User: The target is eukaryotic translation initiation factor 5A from Spirotrichea.

Target sequence: MEDDEYQFETGDAGSGGIEKVSAGSLKKGDLVMIKGHPCKVVSFSTAKTGKHGSAKAMVTGIDIFSSNKYECTFSTGDNVDAPLMKRQEFTLINIEDDGYVSLMNDAGDVKEDLKLPEDEWLKDVADKIREIFTEGKKECLVAVVSAMGNEKIISVKEGKDV

Starting minibinder: SQMRRRFRQFIDPGSSQALDEFKEAVDNGEPVDFAALSEEEQEDFRNRLEFMFDFVGDFTEEERERMRRRVQ

Structure prediction before any mutation:
């Protein structure tokens, strides 16, 4: 078994899978590697060059971990890397003093290898997580995104009353 | 204006606080002078909004559509 379930105690970074896809098949919302970064396509357009030249795909993406914008041009016939992404929801059950969290899935398995996000673009997510948890009136539900061996808490919402 | 400053903060660095502030403005019917942004900034804002809907916000489709309409 090559999935993370055998390694959930060891701090594994999650999914590392990639598919090859045609650059010309990309659309908004797809995942693509741009300049080594796993990006979500936010803009896509094509243009033909010359009489018999291959069309070009002009792609803009936002890195799903850093929030940075990247742009690239491919030939539409090129194979490009489409990272496989997982998005999973967990119930937050503990926050340690050093920022590590304990997350529980629906099956009752506990994941303890992540910190609260420290990125500036996610500061209020981290603040909201602490607020919901410290107040203790509602479940704190977090979403974790994994791709390319990286993993990050990227969102929070209130669950049921506790 | 304060709303224009909020738009630029949303485009760069793309904060979830700025997203929540935008939603609050939409819900309260506050004037949103989106057309004062350059065309590039407007497109960046729309692209960033869709990205943030996917990862950060917990918005119903109806809420998302209200916000989209304010930036078309």
């Amino acid at each position: 078994m090559e999935d993370d379930e055998y390694q959930f105690e060891t701090g594994d970074a999650g999914s590392g899978g990639i598919e090859k896809v045609s650059a010309g098949s990309l659309k908004k919302g797809d995942l693509v590697m741009i300049k080594g970064h796993p990006c979500k396509v936010v803009s896509f357009s094509t243009a033909k060059t010359g009489k018999h030249g291959s069309a070009k795909a002009m792609v803009t993406g936002i890195d799903i971990f850093s929030s940075n914008k990247y742009e690239c041009t491919f030939s539409t016939g090129d194979n490009v890397d489409a990272p496989l992404m997982k998005r999973q929801e967990f119930t937050l059950i503990n926050i340690e003093d050093d920022g590590y969290v304990s997350l529980m899935n629906d099956a009752g398995d506990v994941k303890e290898d992540l910190k609260l996000p420290e990125d500036e673009w996610l500061k209020d997510v981290a603040d909201k997580i602490r607020e919901i948890f410290t107040e203790g009136k509602k479940e704190c539900l977090v979403a974790v995104v994994s791709a390319m061996g990286n993993e990050k808490i990227i969102s929070v919402k209130e669950g049921k009353d506790v | 204006s304060q709303m224009r400053r909020r738009f630029r903060q949303f485009i760069d660095p793309g904060s979830s606080q700025a997203l929540d502030e935008f939603k609050e403005a939409v819900d309260n019917g506050e004037p949103v002078d989106f057309a004062a942004l350059s065309e590039e900034e407007q497109e960046d804002f729309r692209n960033r909004l869709e990205f943030m809907f996917d990862f950060v916000g917990d918005f119903t489709e109806e809420e998302r559509e209200r916000m989209r309409r304010r930036v078309q």

Model: Nothing here is measured in a lab; every structure and every effect comes from a computed prediction.

User: With the starting binder as the baseline, is its F51L variant predicted to bind the target less well?

Model: Yes, far less well. Phe51, in the binder's third helix, rests against target Lys40, Ile62, Ile64 and Trp121. With leucine, the binder cannot be placed reliably. This largely greasy patch probably needs a broad aromatic ring to cover it.

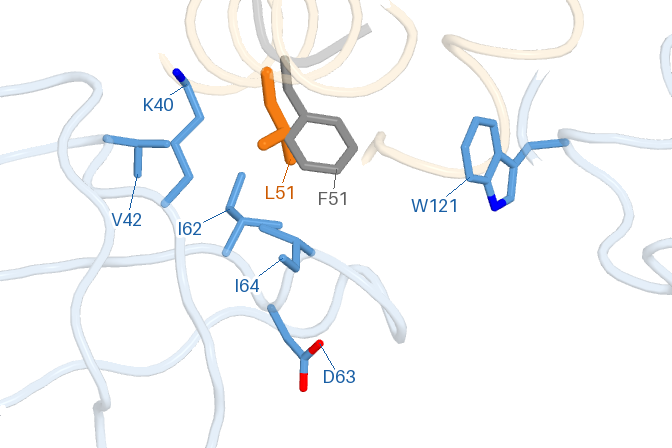
F51L near target Lys40, Ile62, Ile64 and Trp121, with the old side chain gray, the new one orange and target residues blue. In every panel, a dashed line is a polar contact in that particular model; the discussion ignores those that don't recur across predictions.

User: How would N47I change the binder's engagement with the target?

Model: It weakens predicted engagement. Binder Asn47, a turn earlier in that helix, lies against target Val42, and isoleucine does the same. Meanwhile binder Arg48 loses a hydrogen bond to target Ser67. Offering valine a hydrophobic partner brings no benefit here, and the contacts don't clearly explain the loss.

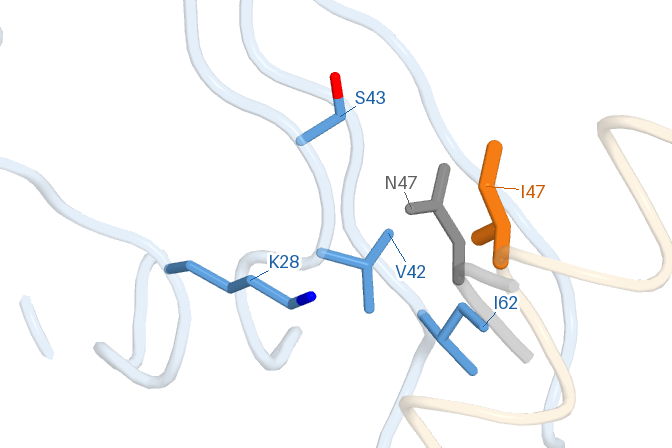
N47I beside target Val42, Ser43 and Ile62.

User: Does F55K weaken or strengthen the association?

Model: It weakens it in the prediction. Binder Phe55, also in the third helix, nestles among target Lys40, Ile64, Met85 and Val145. Lysine lies against target Trp121, Leu122 and Ile154 instead, and binder Pro13 and Arg48 each lose a hydrogen bond to target Ser67. A slender, charged chain seems a poor substitute for the ring in that hydrophobic site.

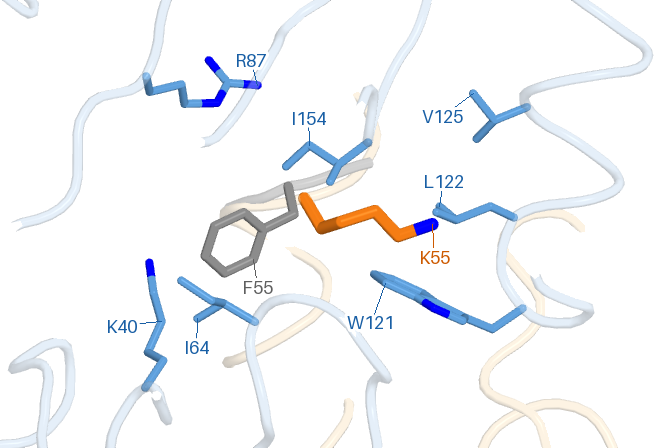
F55K among target Lys40, Ile64, Trp121, Leu122 and Ile154.

User: Does the D58P variant bind less well than the baseline?

Model: No, it is predicted to bind about as well, so the baseline stays. Binder Asp58, in the loop after the third helix, leans on target Lys157, whereas proline only grazes target Val156 and Lys157. Binder Arg48 again loses a hydrogen bond to target Ser67, which suggests neither contact is essential.

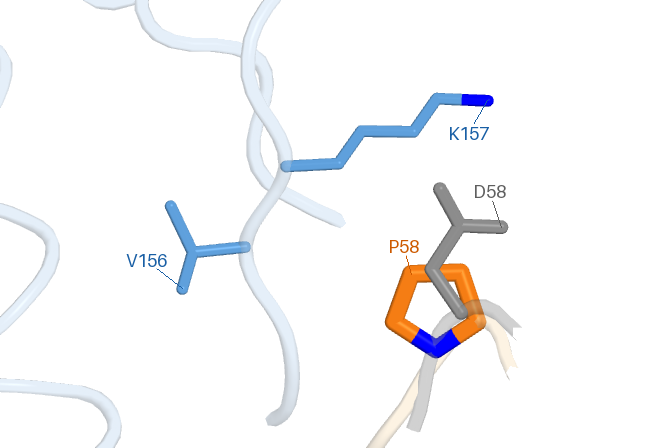
D58P next to target Val156 and Lys157.

User: What would M52R do to engagement?

Model: It greatly strengthens predicted engagement, and this design becomes the baseline. Met52, in the binder's third helix, simply lies against target Trp121, while arginine hydrogen-bonds to that residue's backbone. Binder Ser16 and Gln17 also gain backbone hydrogen bonds to target Glu120. Securing this target loop at several points apparently outweighs losing two hydrogen bonds to target Ser67 and the contact between binder Phe51 and target Ile64.

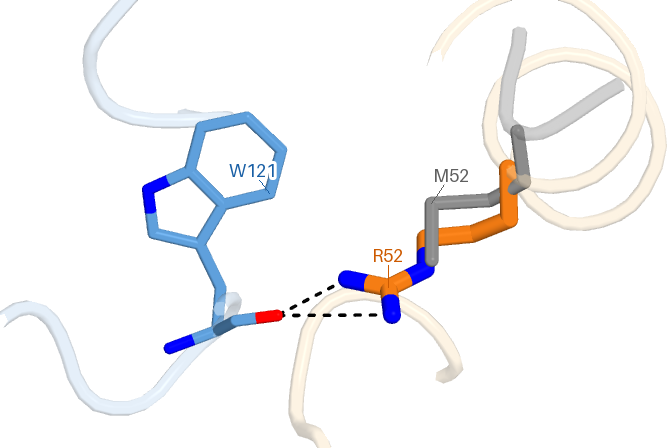
M52R beside target Trp121.

User: Does V56T weaken or strengthen the association?

Model: The modelled association is much weaker. Val56, in the binder's third helix, lightly brushes several target residues, including Trp121, Leu122, Val125 and Ile154. Threonine loses touch with Leu122 and Val125, although binder Ser16 and Arg52 gain polar contacts with target Asp124. The two side chains are similar in shape, so the hydroxyl may be unwelcome in these hydrophobic surroundings.

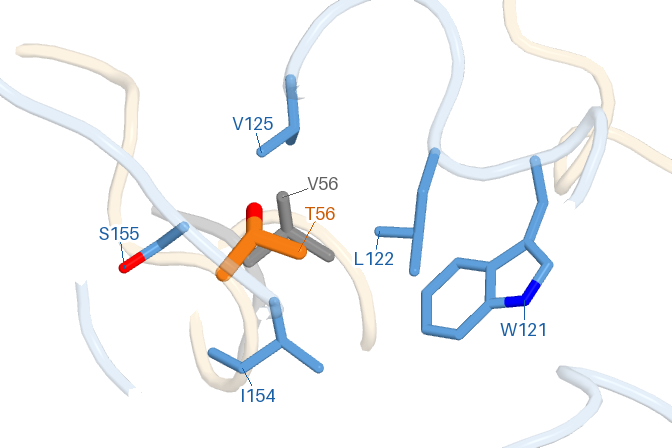
V56T among target Trp121, Leu122, Val125 and Ile154.

User: Is the F51K variant expected to bind less well than the baseline?

Model: Yes, by a wide margin. In the baseline, binder Phe51 covers target Lys40, Ile62 and Trp121; with lysine, no dependable binding arrangement emerges. A positive charge beside target Lys40 could hurt, but uncharged leucine fares badly too, so the missing ring is the likelier common cause.

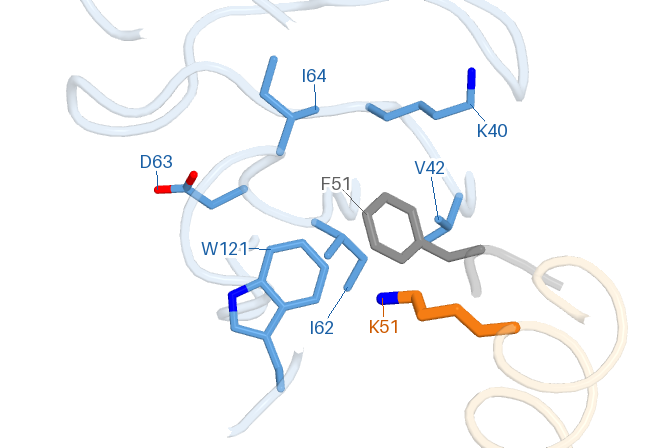
F51K, laid onto the earlier design's pose, near target Lys40, Ile62 and Trp121.

User: How would R52F affect engagement?

Model: It sharply weakens predicted engagement. Phenylalanine sits against target Trp121 but cannot donate arginine's hydrogen bond to the backbone there. Binder Ser16 and Gln17 let go of target Glu120, even as binder Phe51 regains target Ile64. As with methionine, hydrophobic contact alone seems insufficient to hold this loop.

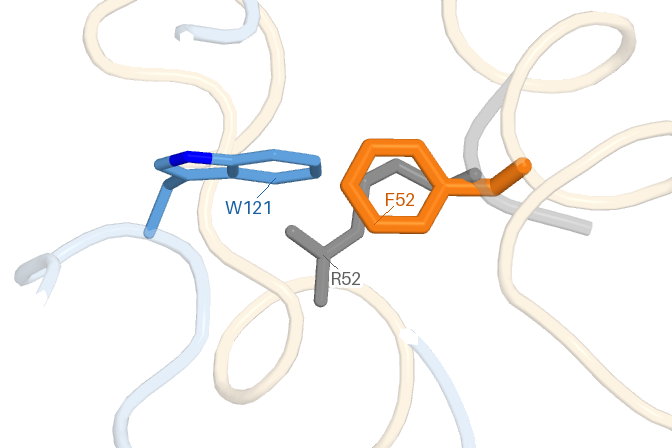
R52F beside target Trp121.

User: Does R48E strengthen the association or weaken it?

Model: It weakens it greatly in the prediction. Arg48, in the binder's third helix, lies across target Ile62 and hydrogen-bonds to the backbone of target Ser67. With glutamate, the binder's placement becomes uncertain. The shorter, negative side chain cannot donate that bond, which plausibly removes an anchor.

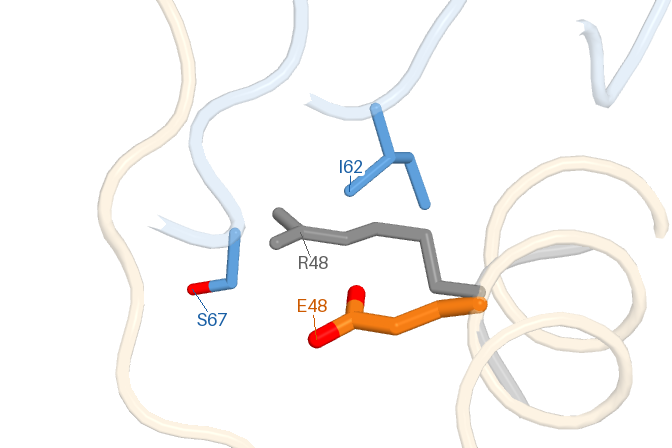
R48E near target Ile62 and Ser67.

User: Does the R52K variant bind less well than the baseline?

Model: Yes, predicted binding is far poorer. Lysine keeps the charge but only skims target Trp121, without the backbone hydrogen bond, and binder Ser16 and Gln17 again lose target Glu120. Arginine's longer reach and flat guanidinium group, with its several hydrogen-bond donors, appear to matter beyond charge.

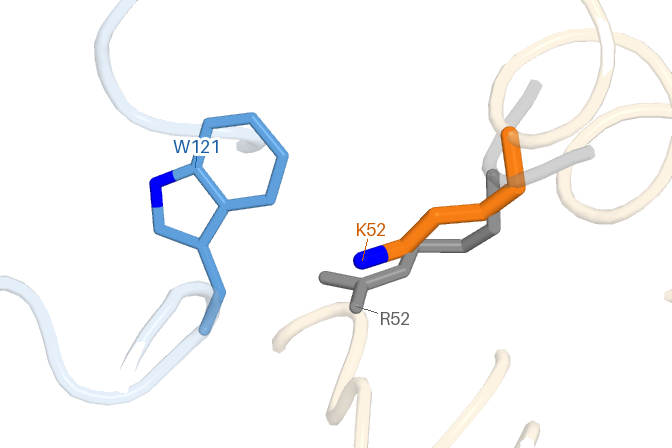
R52K beside target Trp121.

User: How would Q2R change engagement?

Model: It strengthens predicted engagement, and this design is the new baseline. Position 2 is in the binder's first helix, where neither glutamine nor arginine touches the target consistently. Elsewhere, binder Ser16 gains a hydrogen bond to the backbone of target Asp124, and binder Arg52 forms a salt bridge with its side chain, though binder Asp58 also comes near that negative charge. Any benefit seems indirect, and the contacts don't show how it arises.

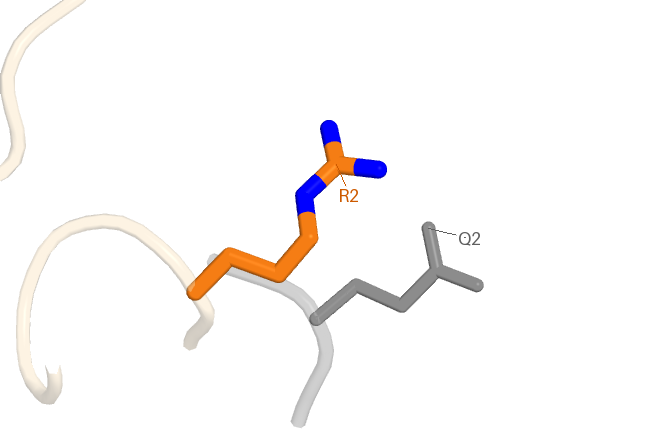
Q2R, with the old binder laid onto the new pose and no target residue close enough to draw.

User: Does S16K weaken or strengthen the association?

Model: It is predicted to weaken it greatly. Ser16, in the binder's second helix, tucks against target Glu120 and Trp121, hydrogen-bonding to Glu120 through its backbone and to both the backbone and side chain of target Asp124. Lysine trades this network for contact with target Lys123 and a salt bridge to Asp124. A small hydroxyl probably fits where a long chain cannot.

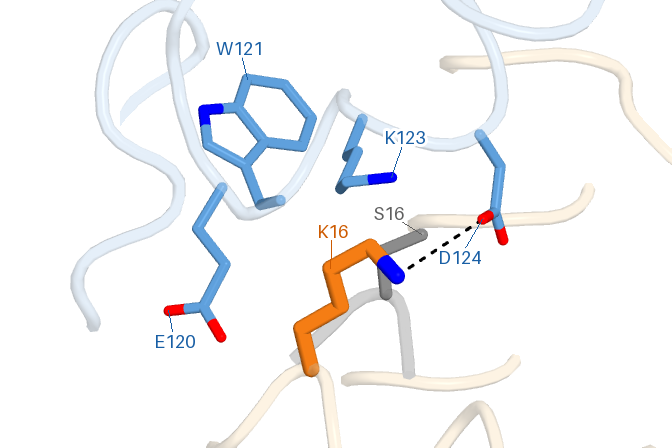
S16K near target Glu120, Trp121, Lys123 and Asp124.

User: Is the V56I variant predicted to bind less well than the baseline?

Model: Yes, much less well. Binder Val56 now sits against target Ile154. Isoleucine gives that up and makes a backbone hydrogen bond to target Arg87. Binder Arg52 loses its bond to target Trp121, and binder Asp54 its salt bridge with target Lys40. The extra carbon may nudge the helix out of place; together with threonine, this suggests both size and polarity matter.

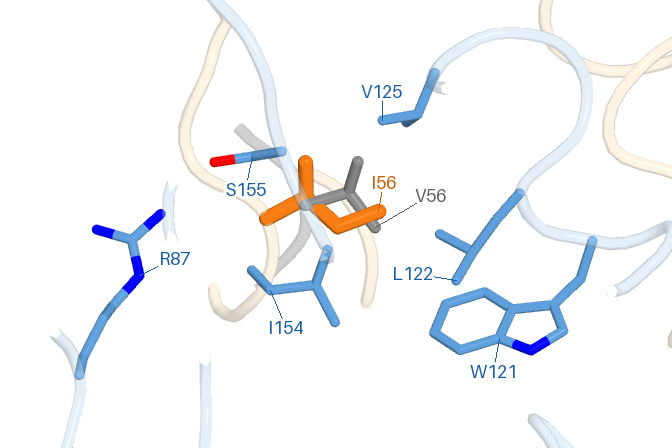
V56I among target Arg87, Trp121, Leu122 and Ile154.

User: What would D58H do to engagement?

Model: It weakens modelled engagement substantially. Histidine removes the like-charge pairing of binder Asp58 with target Asp124, hydrogen-bonds to that residue and reaches target Val125, Lys128 and Val156. However, binder Arg48 leaves target Ile62, and the bridge from binder Asp54 to target Lys40 breaks. Proline is tolerated on the starting binder, so the trouble may be new contacts drawing the helix away from established ones.

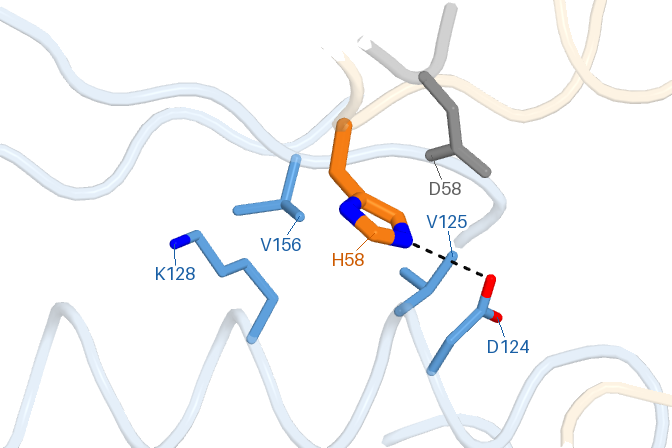
D58H near target Asp124, Val125, Lys128 and Val156.

User: Does R48K weaken or strengthen the association?

Model: It weakens the predicted association. Lysine still lies on target Ile62 but misses the backbone of target Ser67. Binder Phe51 also loses target Val42, and binder Asp54 its bridge to target Lys40. The loss is milder than with glutamate on the earlier baseline, suggesting a long positive chain does part of arginine's job.

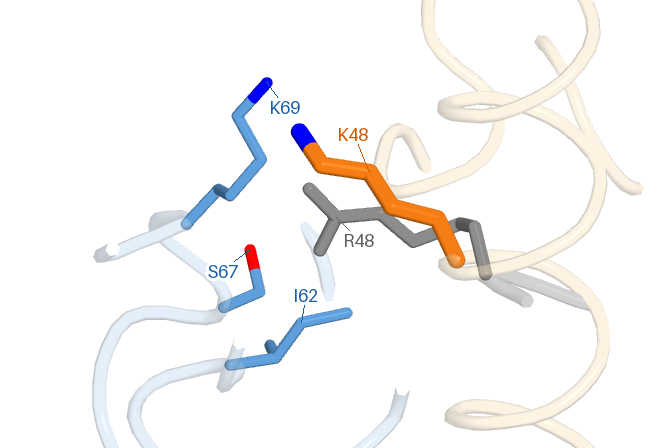
R48K near target Ile62, Ser67 and Lys69.

User: With Arg2 in place, does the V56T variant bind less well than the baseline?

Model: Yes, it is again predicted to bind far less well. Threonine gives up valine's contact with target Ile154 and makes backbone hydrogen bonds to target Arg87 and Ser155. Binder Asp54 loses its bridge to target Lys40, and binder Phe55 no longer rests on that lysine. The added bonds apparently cannot replace valine's nonpolar fit.

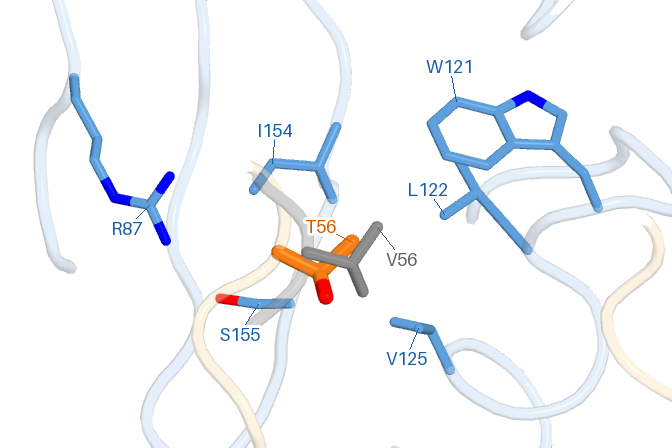
V56T among target Arg87, Ile154 and Ser155.

User: How would G14Y alter engagement?

Model: It weakens predicted engagement. Gly14, in the loop before the binder's second helix, just brushes target Ser67, Glu120 and Trp121. Tyrosine finds no lasting partner, and binder Arg48 loses contact with target Ile62. Glycine's small size or backbone flexibility may help this loop settle near the target.

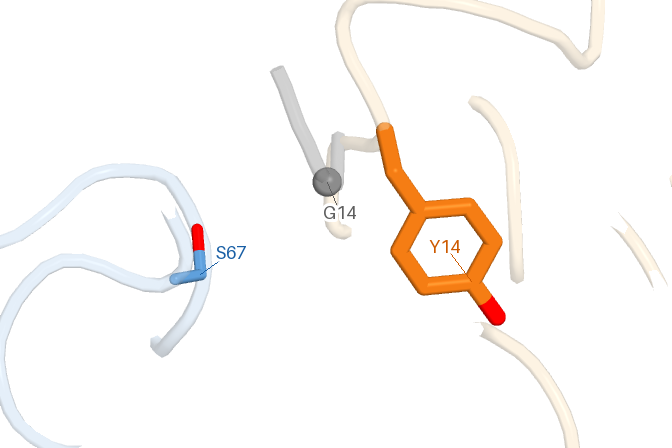
G14Y near target Ser67.

User: Does S16V strengthen or weaken the association?

Model: The computed association is far weaker. Valine touches target Trp121 and Asp124 but makes none of serine's hydrogen bonds to target Glu120 or Asp124. Neither a charged nor a hydrophobic replacement does as well, which points to serine's combination of compactness and a hydroxyl.

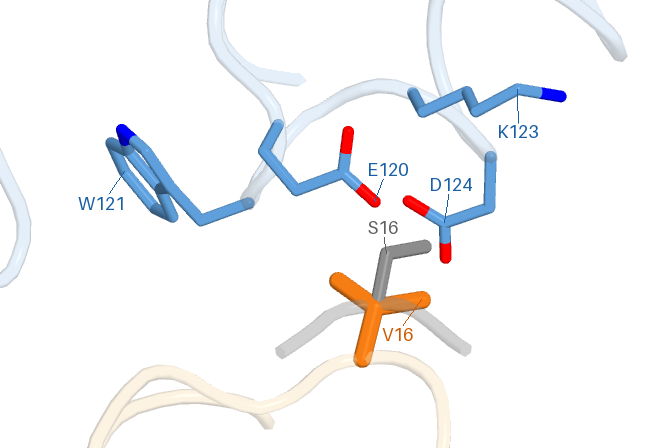
S16V near target Glu120, Trp121 and Asp124.

User: Now that binder Arg52 also pairs with target Asp124, does the R52K variant bind less well than the baseline?

Model: Yes, far less well in the prediction. Lysine preserves that salt bridge but loses the hydrogen bond to the backbone of target Trp121. Binder Phe51 also loses target Val42, and binder Asp54 its bridge to target Lys40. Methionine, phenylalanine and lysine all lack the Trp121 bond, so it is probably what sets arginine apart.

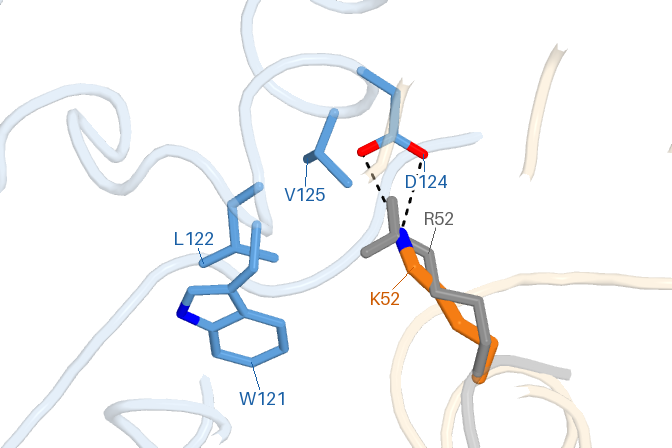
R52K near target Trp121, Leu122 and Asp124.

User: Which design is best overall, and what does this target want from a binder?

Model: The best is Q2R/M52R, with a confidently modelled interface and predicted binding far better than the starting binder's.

Its sequence: SRMRRRFRQFIDPGSSQALDEFKEAVDNGEPVDFAALSEEEQEDFRNRLEFRFDFVGDFTEEERERMRRRVQ

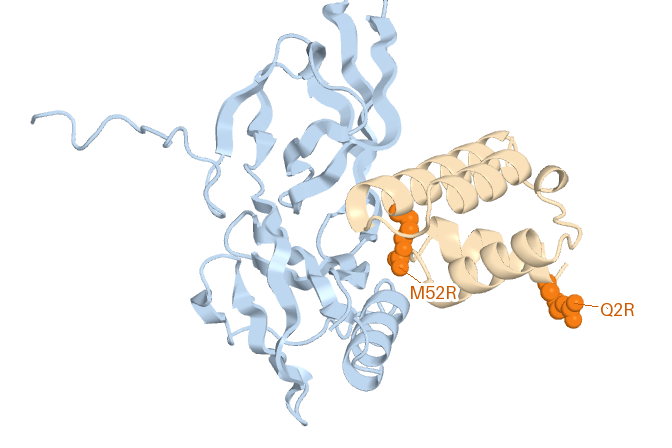
The whole final complex, with the target pale blue, the binder pale orange and the side chains changed by Q2R/M52R as orange spheres.

The predictions favor a binder whose third helix carries most of the interface. Aromatic rings suit binder positions 51 and 55: Phe51 covers target Lys40, Val42, Ile62 and Trp121, while Phe55 reaches target Ile64, Met85, Val145 and Ile154. Small, nonpolar Val56 fits beside target Ile154.

Around that core, they favor arginine at binder positions 48 and 52, bonding to the backbones of target Ser67 and Trp121, with Arg52 also bridging to target Asp124. Binder Ser16 supplies a compact hydrogen-bonding partner for target Glu120 and Asp124. Binder Asp44 and Asp54 pair with target Lys69 and Lys40, though neither is changed to test its worth. Gly14, Asn47 and the distant Arg2 are also preferred in the binder, for less certain reasons.

The predictions argue against replacing either ring, substituting lysine for either anchoring arginine, making binder position 56 larger or polar, and adding bulk at binder positions 14 or 16. They also caution against histidine at binder position 58, where new local contacts come at the expense of established ones along the helix.